Engineer: The target is a BMC domain-containing protein from the Terrabacteria group.

Target sequence: MKPQQHALGMIETKGVAGLVAAADAAAKTADVRVTLYEKADAGLVTIYVLGEVAAVKASVDAGGEAARQVGQLLATHVIPRPDASLWNMLEKLMPPE

Starting minibinder sequence: SEDELRSLVRRFLEADDDDALEYLLRFIATYYRVKRSITAEELRQVAERVLDVFERWMEENDDDDDEVYAAARKLAERFLRRADELQ

Structure prediction before any mutation:
């Protein structure tokens, strides 16, 4: 894994409908990996999107728009060069290839 | 992997309501990365289960939001359309 060449996207929603819509749109839009994040209190849920910066930006834009249309989109974020410790945490949440 | 996608289908179809959302998200994350291996029948079953899972979630959460119904239907219709293409 080459953290300095991969971006991390985040889409946070309140509720399951927004999260599923975001994951579907993000996974469909570009060559990215979408992973499941832990639930937080009050029904807040986050997915992570990993890949090259342009792909992640496109997928996060599409996923965020899908979540907004369906439910409560709370936040989107793209980190173009996340720190290595963040990548190590996220590898444990990645779906198997 | 193709084996994992088939396993996720079975787990999603058989999951209790408490676990179904997690398996759906894992299915989605894997489905678009694996270029083949799902049958039309499996995908139709997934689509039907999606509708059931969202309906039960809304009942358990006392939620009759039309937007939630629309999201479930949109996702299921996409999977059904893809299943028709596989036949």
């Amino acid at each position: 894994m080459k953290p300095q060449q991969h971006a991390l996207g985040m889409i946070e929603t309140k509720g399951v409908a927004g999260l599923v819509a975001a994951a579907d749109a993000a996974a469909k839009t570009a060559d990215v990996r979408v992973t499941l994040y832990e639930k937080a209190d009050a029904g807040l849920v986050t997915i992570y999107v990993l890949g090259e910066v342009a792909a992640v930006k496109a997928s996060v834009d599409a996923g965020g728009e899908a979540a907004r249309q369906v439910g409560q989109l709370l936040a989107t974020h793209v980190i173009p060069r996340p720190d290595a410790s963040l990548w190590n945490m996220l590898e444990k949440l990645m779906p198997p290839e | 992997s193709e084996d994992e996608l088939r396993s996720l289908v079975r787990r999603f179809l058989e999951a209790d309501d408490d676990d179904a959302l997690e398996y759906l998200l894992r299915f989605i994350a894997t489905y678009y990365r694996v270029k083949r291996s799902i049958t039309a029948e499996e995908l139709r079953q997934v689509a039907e289960r999606v509708l059931d899972v969202f309906e039960r979630w809304m009942e358990e959460n006392d939620d009759d939001d039309d937007e939630v119904y629309a999201a479930a239907r949109k996702l299921a219709e996409r999977f059904l359309r893809r299943a028709d293409e596989l036949q």

Analyst: Every structure and binding outcome here is predicted, not measured.

Engineer: The starting binder has no reliable docked position, so its Ser1 has no contacts to assign. What happens to binding with p.Ser1Tyr?

Analyst: Nothing really; predicted binding is roughly unchanged. The binder still can't be placed with confidence, and the starting design remains the baseline.

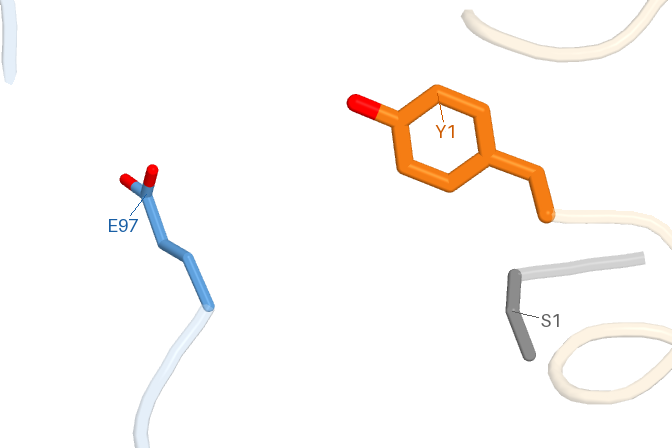
The p.Ser1Tyr mutation with target Glu97, showing the old side chain in gray, the new one in orange and the target in blue. Each close-up shows one of several predicted models, with close polar atoms joined by dashes; the discussion ignores those that don't recur across predictions.

Engineer: Binder Phe79, in helix 4, likewise has no assignable contacts. Tighter or looser after p.Phe79Tyr?

Analyst: Tighter, by prediction, and this becomes the baseline. The binder now docks, with Tyr79 just grazing target Asp24. The hydroxyl may suit that polar spot, but so light a contact hardly explains the gain.

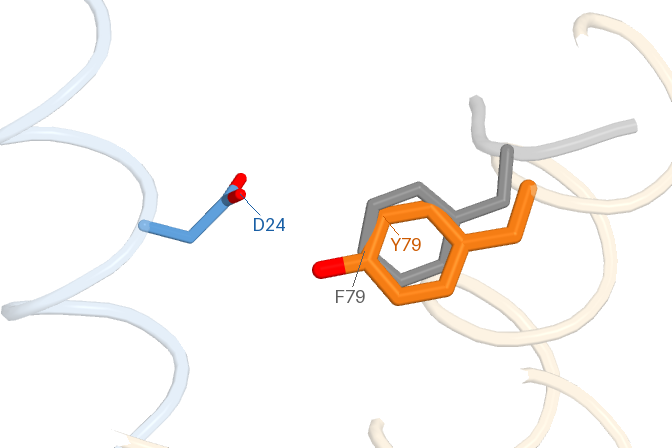
The p.Phe79Tyr mutation with target Asp24.

Engineer: Binder Tyr32, in helix 2, hydrogen-bonds to target Asp24 and rests against it, Ala27 and Lys28. Is p.Tyr32Leu likely to be harmful?

Analyst: Yes, likely very harmful, so it is dropped. The model no longer settles on a binding position. Leucine's side chain cannot hydrogen-bond, which suggests that target Asp24 needs a polar partner here.

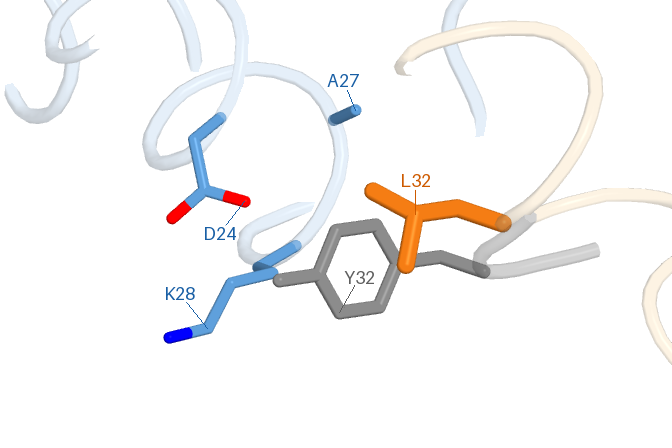
The p.Tyr32Leu mutation with target Asp24, Ala27 and Lys28.

Engineer: Binder Ala29, also in helix 2, sits against target Val34. Does p.Ala29Met help or hurt?

Analyst: It hurts predicted binding, and the docking again becomes uncertain. Methionine is probably too bulky where the helix meets this target strand. Ala29 stays.

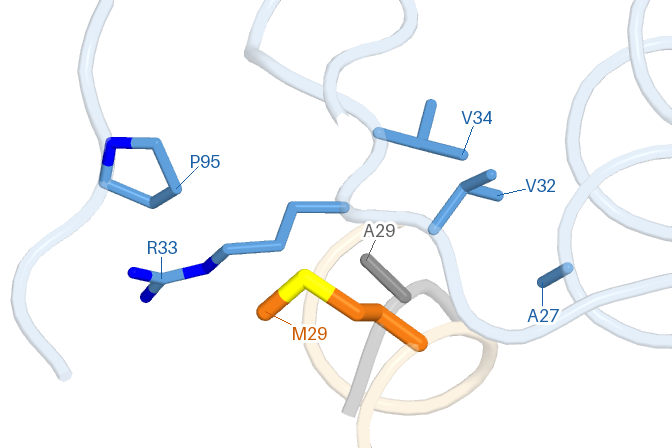
The p.Ala29Met mutation with target Ala27, Val32, Arg33, Val34 and Pro95.

Engineer: Binder Ala71, in helix 4, only brushes target Ala17 and Val70. What is expected of p.Ala71Thr relative to the baseline?

Analyst: Likely improved binding, and it is carried forward. Thr71 packs against target Ala17, perhaps because a slightly larger side chain fills a gap. Binder Glu67 also gains contact with target Val70, and the two chains' Arg33 residues no longer sit close, although binder Leu24 and Phe54 lose their packing with target Val20 and Ala17, respectively.

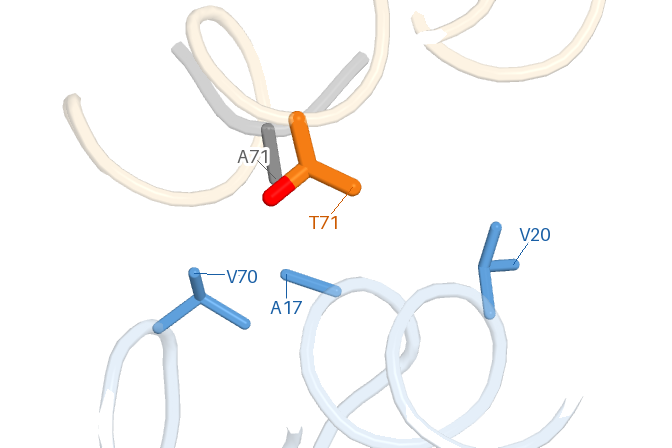
The p.Ala71Thr mutation with target Ala17, Val20 and Val70.

Engineer: Binder Tyr32 still hydrogen-bonds to target Asp24 and lies against Ala27 and Lys28. Is p.Tyr32Arg favourable or unfavourable?

Analyst: Favourable in the prediction, giving a new baseline. Arg32 forms a salt bridge with target Asp24 and keeps the packing against Ala27 and Lys28. Across leucine, tyrosine and arginine, the outcome seems to follow how well each engages that carboxylate. Elsewhere, binder Trp57 reaches target Val45 and binder Asp63 hydrogen-bonds to target Val16, while binder Ile28 loses target Ala23.

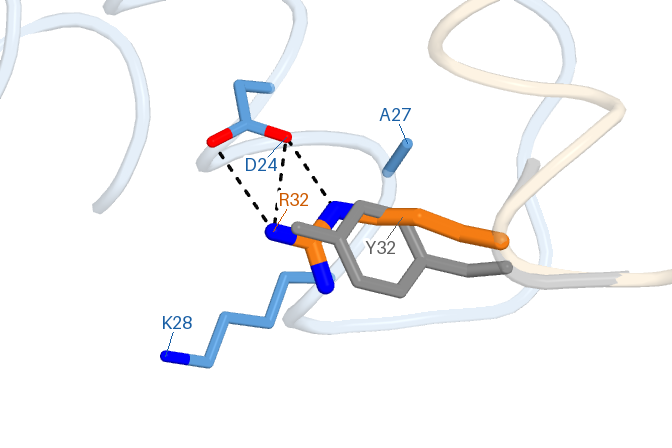
The p.Tyr32Arg mutation with target Asp24, Ala27 and Lys28.

Engineer: That bond runs from Asp63, in a binder loop, to the backbone of target Val16. What happens if we go with p.Asp63Glu?

Analyst: Predicted binding gets weaker, so Asp63 stays. Glu63 loses the bond and only skims target Gly15. The charge is unchanged, so the extra methylene probably misplaces the carboxylate. Added packing by binder Trp57 and Val68 doesn't compensate.

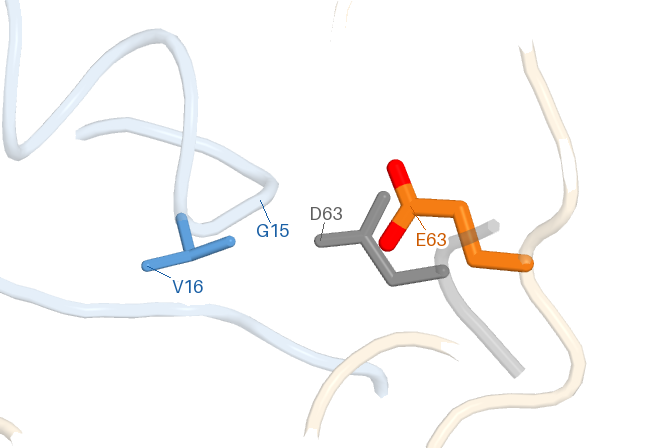
The p.Asp63Glu mutation with target Gly15 and Val16.

Engineer: Binder Leu25, in helix 2, contacts target Leu19, Val20 and Leu36. Tighter or looser after p.Leu25Ile?

Analyst: Tighter, as modelled, and it joins the baseline. Ile25 keeps target Leu19 and Val20 and trades Leu36 for Ala23, Val34 and Thr35. Branching nearer the backbone seems to fit this largely hydrophobic surface between the target's helix and strand better.

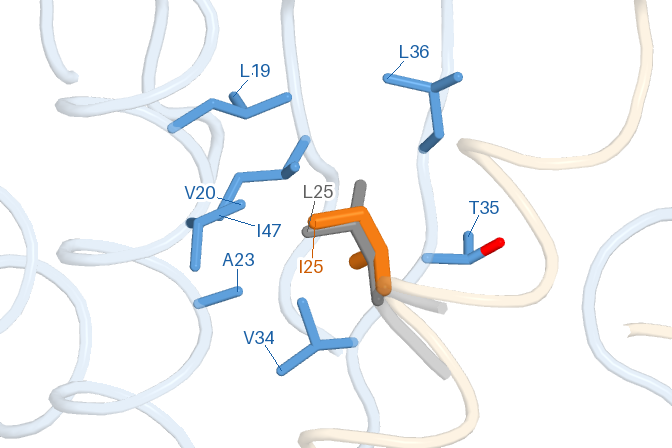
The p.Leu25Ile mutation with target Leu19, Val20, Ala23, Val34, Thr35, Leu36 and Ile47.

Engineer: Binder Thr71 now rests on target Ala17 and Val20. Is p.Thr71Phe likely to be harmful?

Analyst: Yes, it is expected to weaken binding, so Thr71 stays. Phe71 reaches target Val20, Ala21 and Val70 but gives up Ala17, and binder Trp57 loses target Val45. The ring may be large enough to shift the interface, whereas threonine fits the available space.

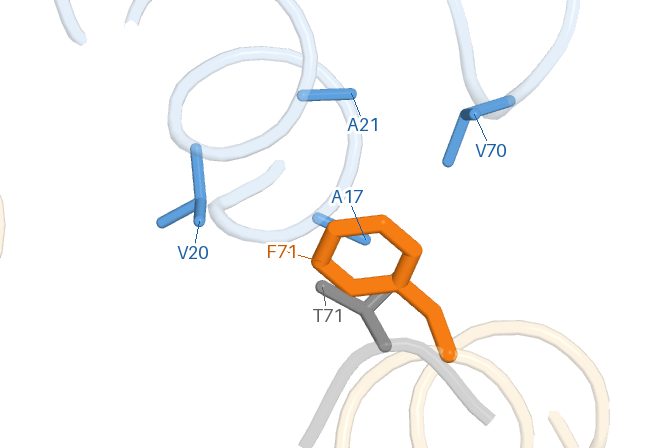
The p.Thr71Phe mutation with target Ala17, Val20, Ala21 and Val70.

Engineer: Ser1, at the binder's N-terminus, now grazes target Glu97. Does p.Ser1Asn help or hurt?

Analyst: Neither, by prediction, and the baseline stands. Asn1 makes the same faint contact. With tyrosine also neutral, this position probably contributes little.

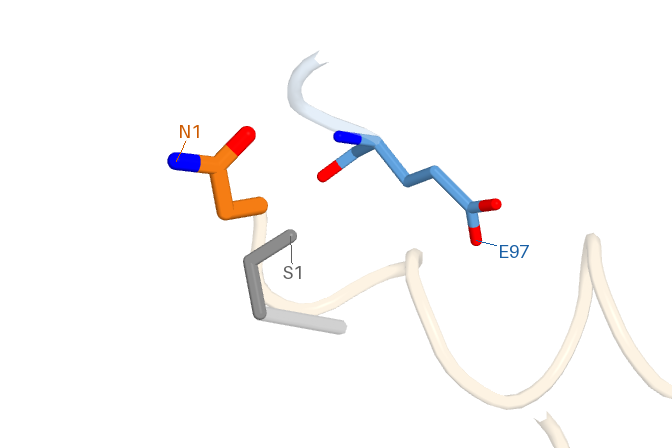
The p.Ser1Asn mutation with target Glu97.

Engineer: Binder Asp18, in helix 2, lightly touches target Lys39. How should p.Asp18Glu compare with the baseline?

Analyst: Likely comparable, so it isn't adopted. Glu18 has no consistent target contact; the extra reach apparently doesn't secure a salt bridge at this edge.

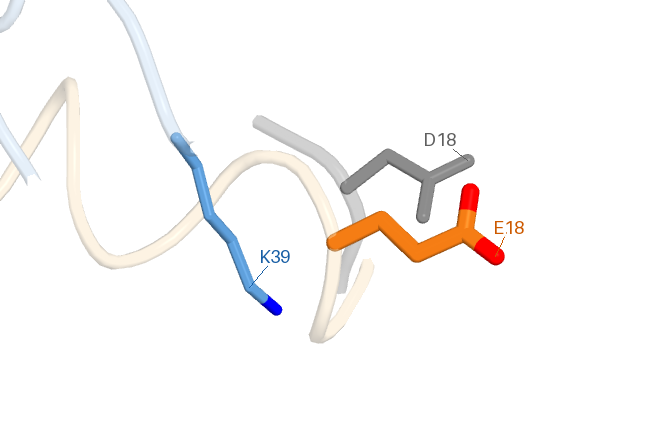
The p.Asp18Glu mutation with target Lys39.

Engineer: Binder Trp57, in helix 3, covers target Gly15, Val16, Gly43 and Val45. Is p.Trp57Val favourable or unfavourable?

Analyst: Strongly unfavourable in the prediction, so Trp57 stays. Val57 retains only target Val16, and binder Ile25 loses target Leu19. Glycines leave backbone exposed for a broad, flat ring to lie on, and valine is probably far too small to span that patch.

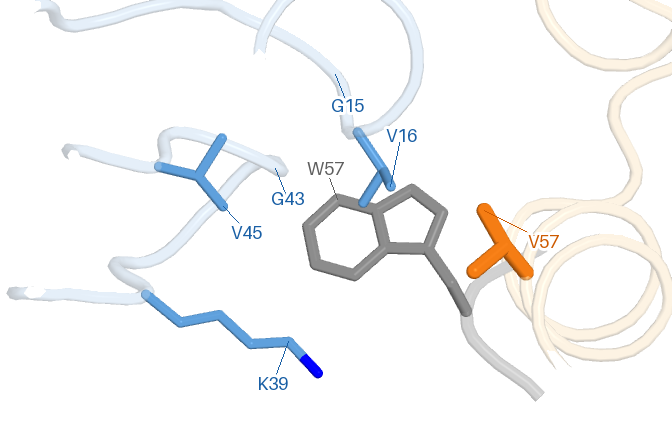
The p.Trp57Val mutation with target Gly15, Val16, Lys39, Gly43 and Val45.

Engineer: Binder Asn61, a turn further along helix 3, just reaches target Gly43. What happens with p.Asn61Glu?

Analyst: Computed binding gets weaker, and the baseline is unchanged. Glu61 merely brushes target Val16. Packing shifts elsewhere: binder Ile25 swaps target Leu19 for Ile47, and binder Phe54 swaps target Val16 for Ala17. A charge beside a nonpolar patch may be unwelcome, but the contacts give no clear cause.

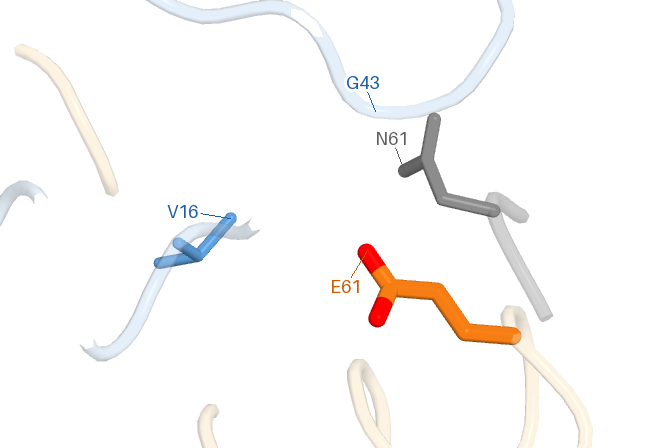
The p.Asn61Glu mutation with target Val16 and Gly43.

Engineer: Binder Glu67, in helix 4, leans on target Val70. Tighter or looser after p.Glu67Leu?

Analyst: Looser, as predicted, so Glu67 stays. Leu67 only skims target Ala17 and Val70, though binder Arg26 picks up target Pro95. Glutamate may lay its methylenes against the valine while keeping its charge in water, a fit that branched leucine doesn't reproduce.

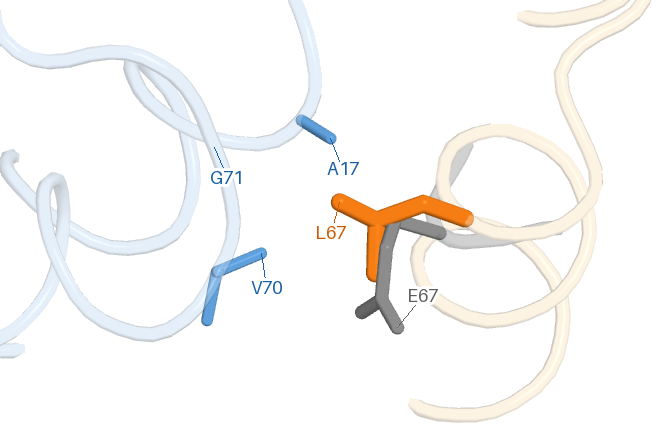
The p.Glu67Leu mutation with target Ala17, Val70 and Gly71.

Engineer: Binder Asp63 still bonds to the backbone of target Val16. Is p.Asp63Ser likely to be harmful?

Analyst: Yes, likely harmful, and it is dropped. Ser63 makes no lasting contact with the target. Together with the glutamate result, this suggests the bond needs a carboxylate at aspartate's reach.

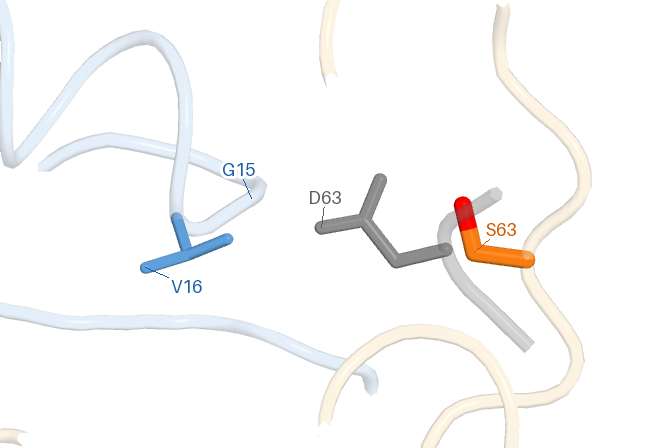
The p.Asp63Ser mutation with target Gly15 and Val16.

Engineer: Binder Glu4, in helix 1, forms a salt bridge with target Arg33 but sits near the like-charged target Glu97. Does p.Glu4Leu help or hurt?

Analyst: Neither, in the model, so Glu4 stays. Leu4 only grazes target Glu97, and binder Glu60 gains a salt bridge with target Lys39. That gain and the relieved repulsion may offset the lost attraction.

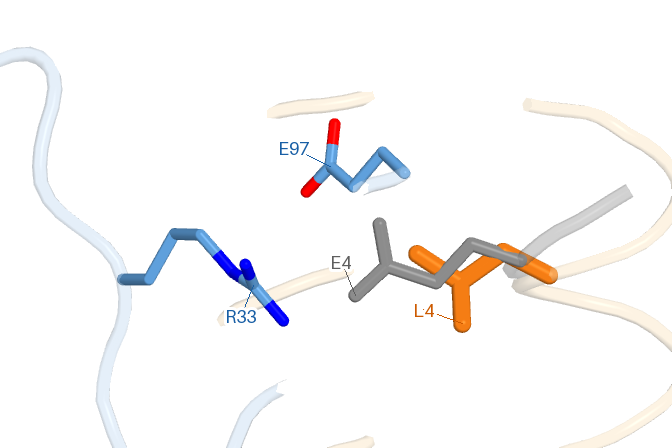
The p.Glu4Leu mutation with target Arg33 and Glu97.

Engineer: Which design is best overall?

Analyst: The one carrying p.Leu25Ile/p.Tyr32Arg/p.Ala71Thr/p.Phe79Tyr. It is predicted to bind far better than the start, with a confidently modelled interface.

Final sequence: SEDELRSLVRRFLEADDDDALEYLIRFIATYRRVKRSITAEELRQVAERVLDVFERWMEENDDDDDEVYATARKLAERYLRRADELQ

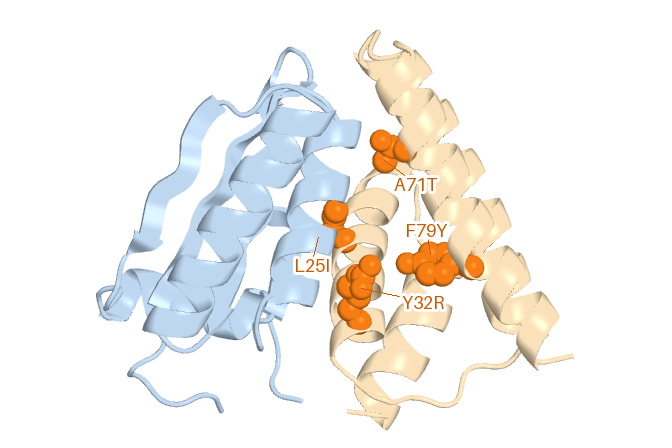
The whole final complex, with the target pale blue, the binder pale orange and the side chains that differ from the start as orange spheres.

Engineer: What does this target want from a binder?

Analyst: The predictions favour well-fitted hydrophobic packing flanked by polar anchors. Binder Ile25 bridges the target's helix and strand around Val20 and Val34, supported by binder Leu21 and Phe54 on target Val16. Binder position 57 seems to need a broad ring like tryptophan's over target Gly15, Val16, Gly43 and Val45. Smaller residues suit the close approaches, with alanine at binder position 29 and threonine at 71.

For the anchors, the predictions favour arginine at binder position 32, joining binder Arg78 in salt bridges to target Asp24, and aspartate at binder position 63 for the backbone of target Val16. They also prefer tyrosine at binder position 79, for unclear reasons.

On the binder, they argue against bulk at 29 or 71, shrinking Trp57, changing Asp63's reach, glutamate at 61, and leucine in place of the polar residues at 32 or 67. Positions 1, 4 and 18 look indifferent to the mutations tried.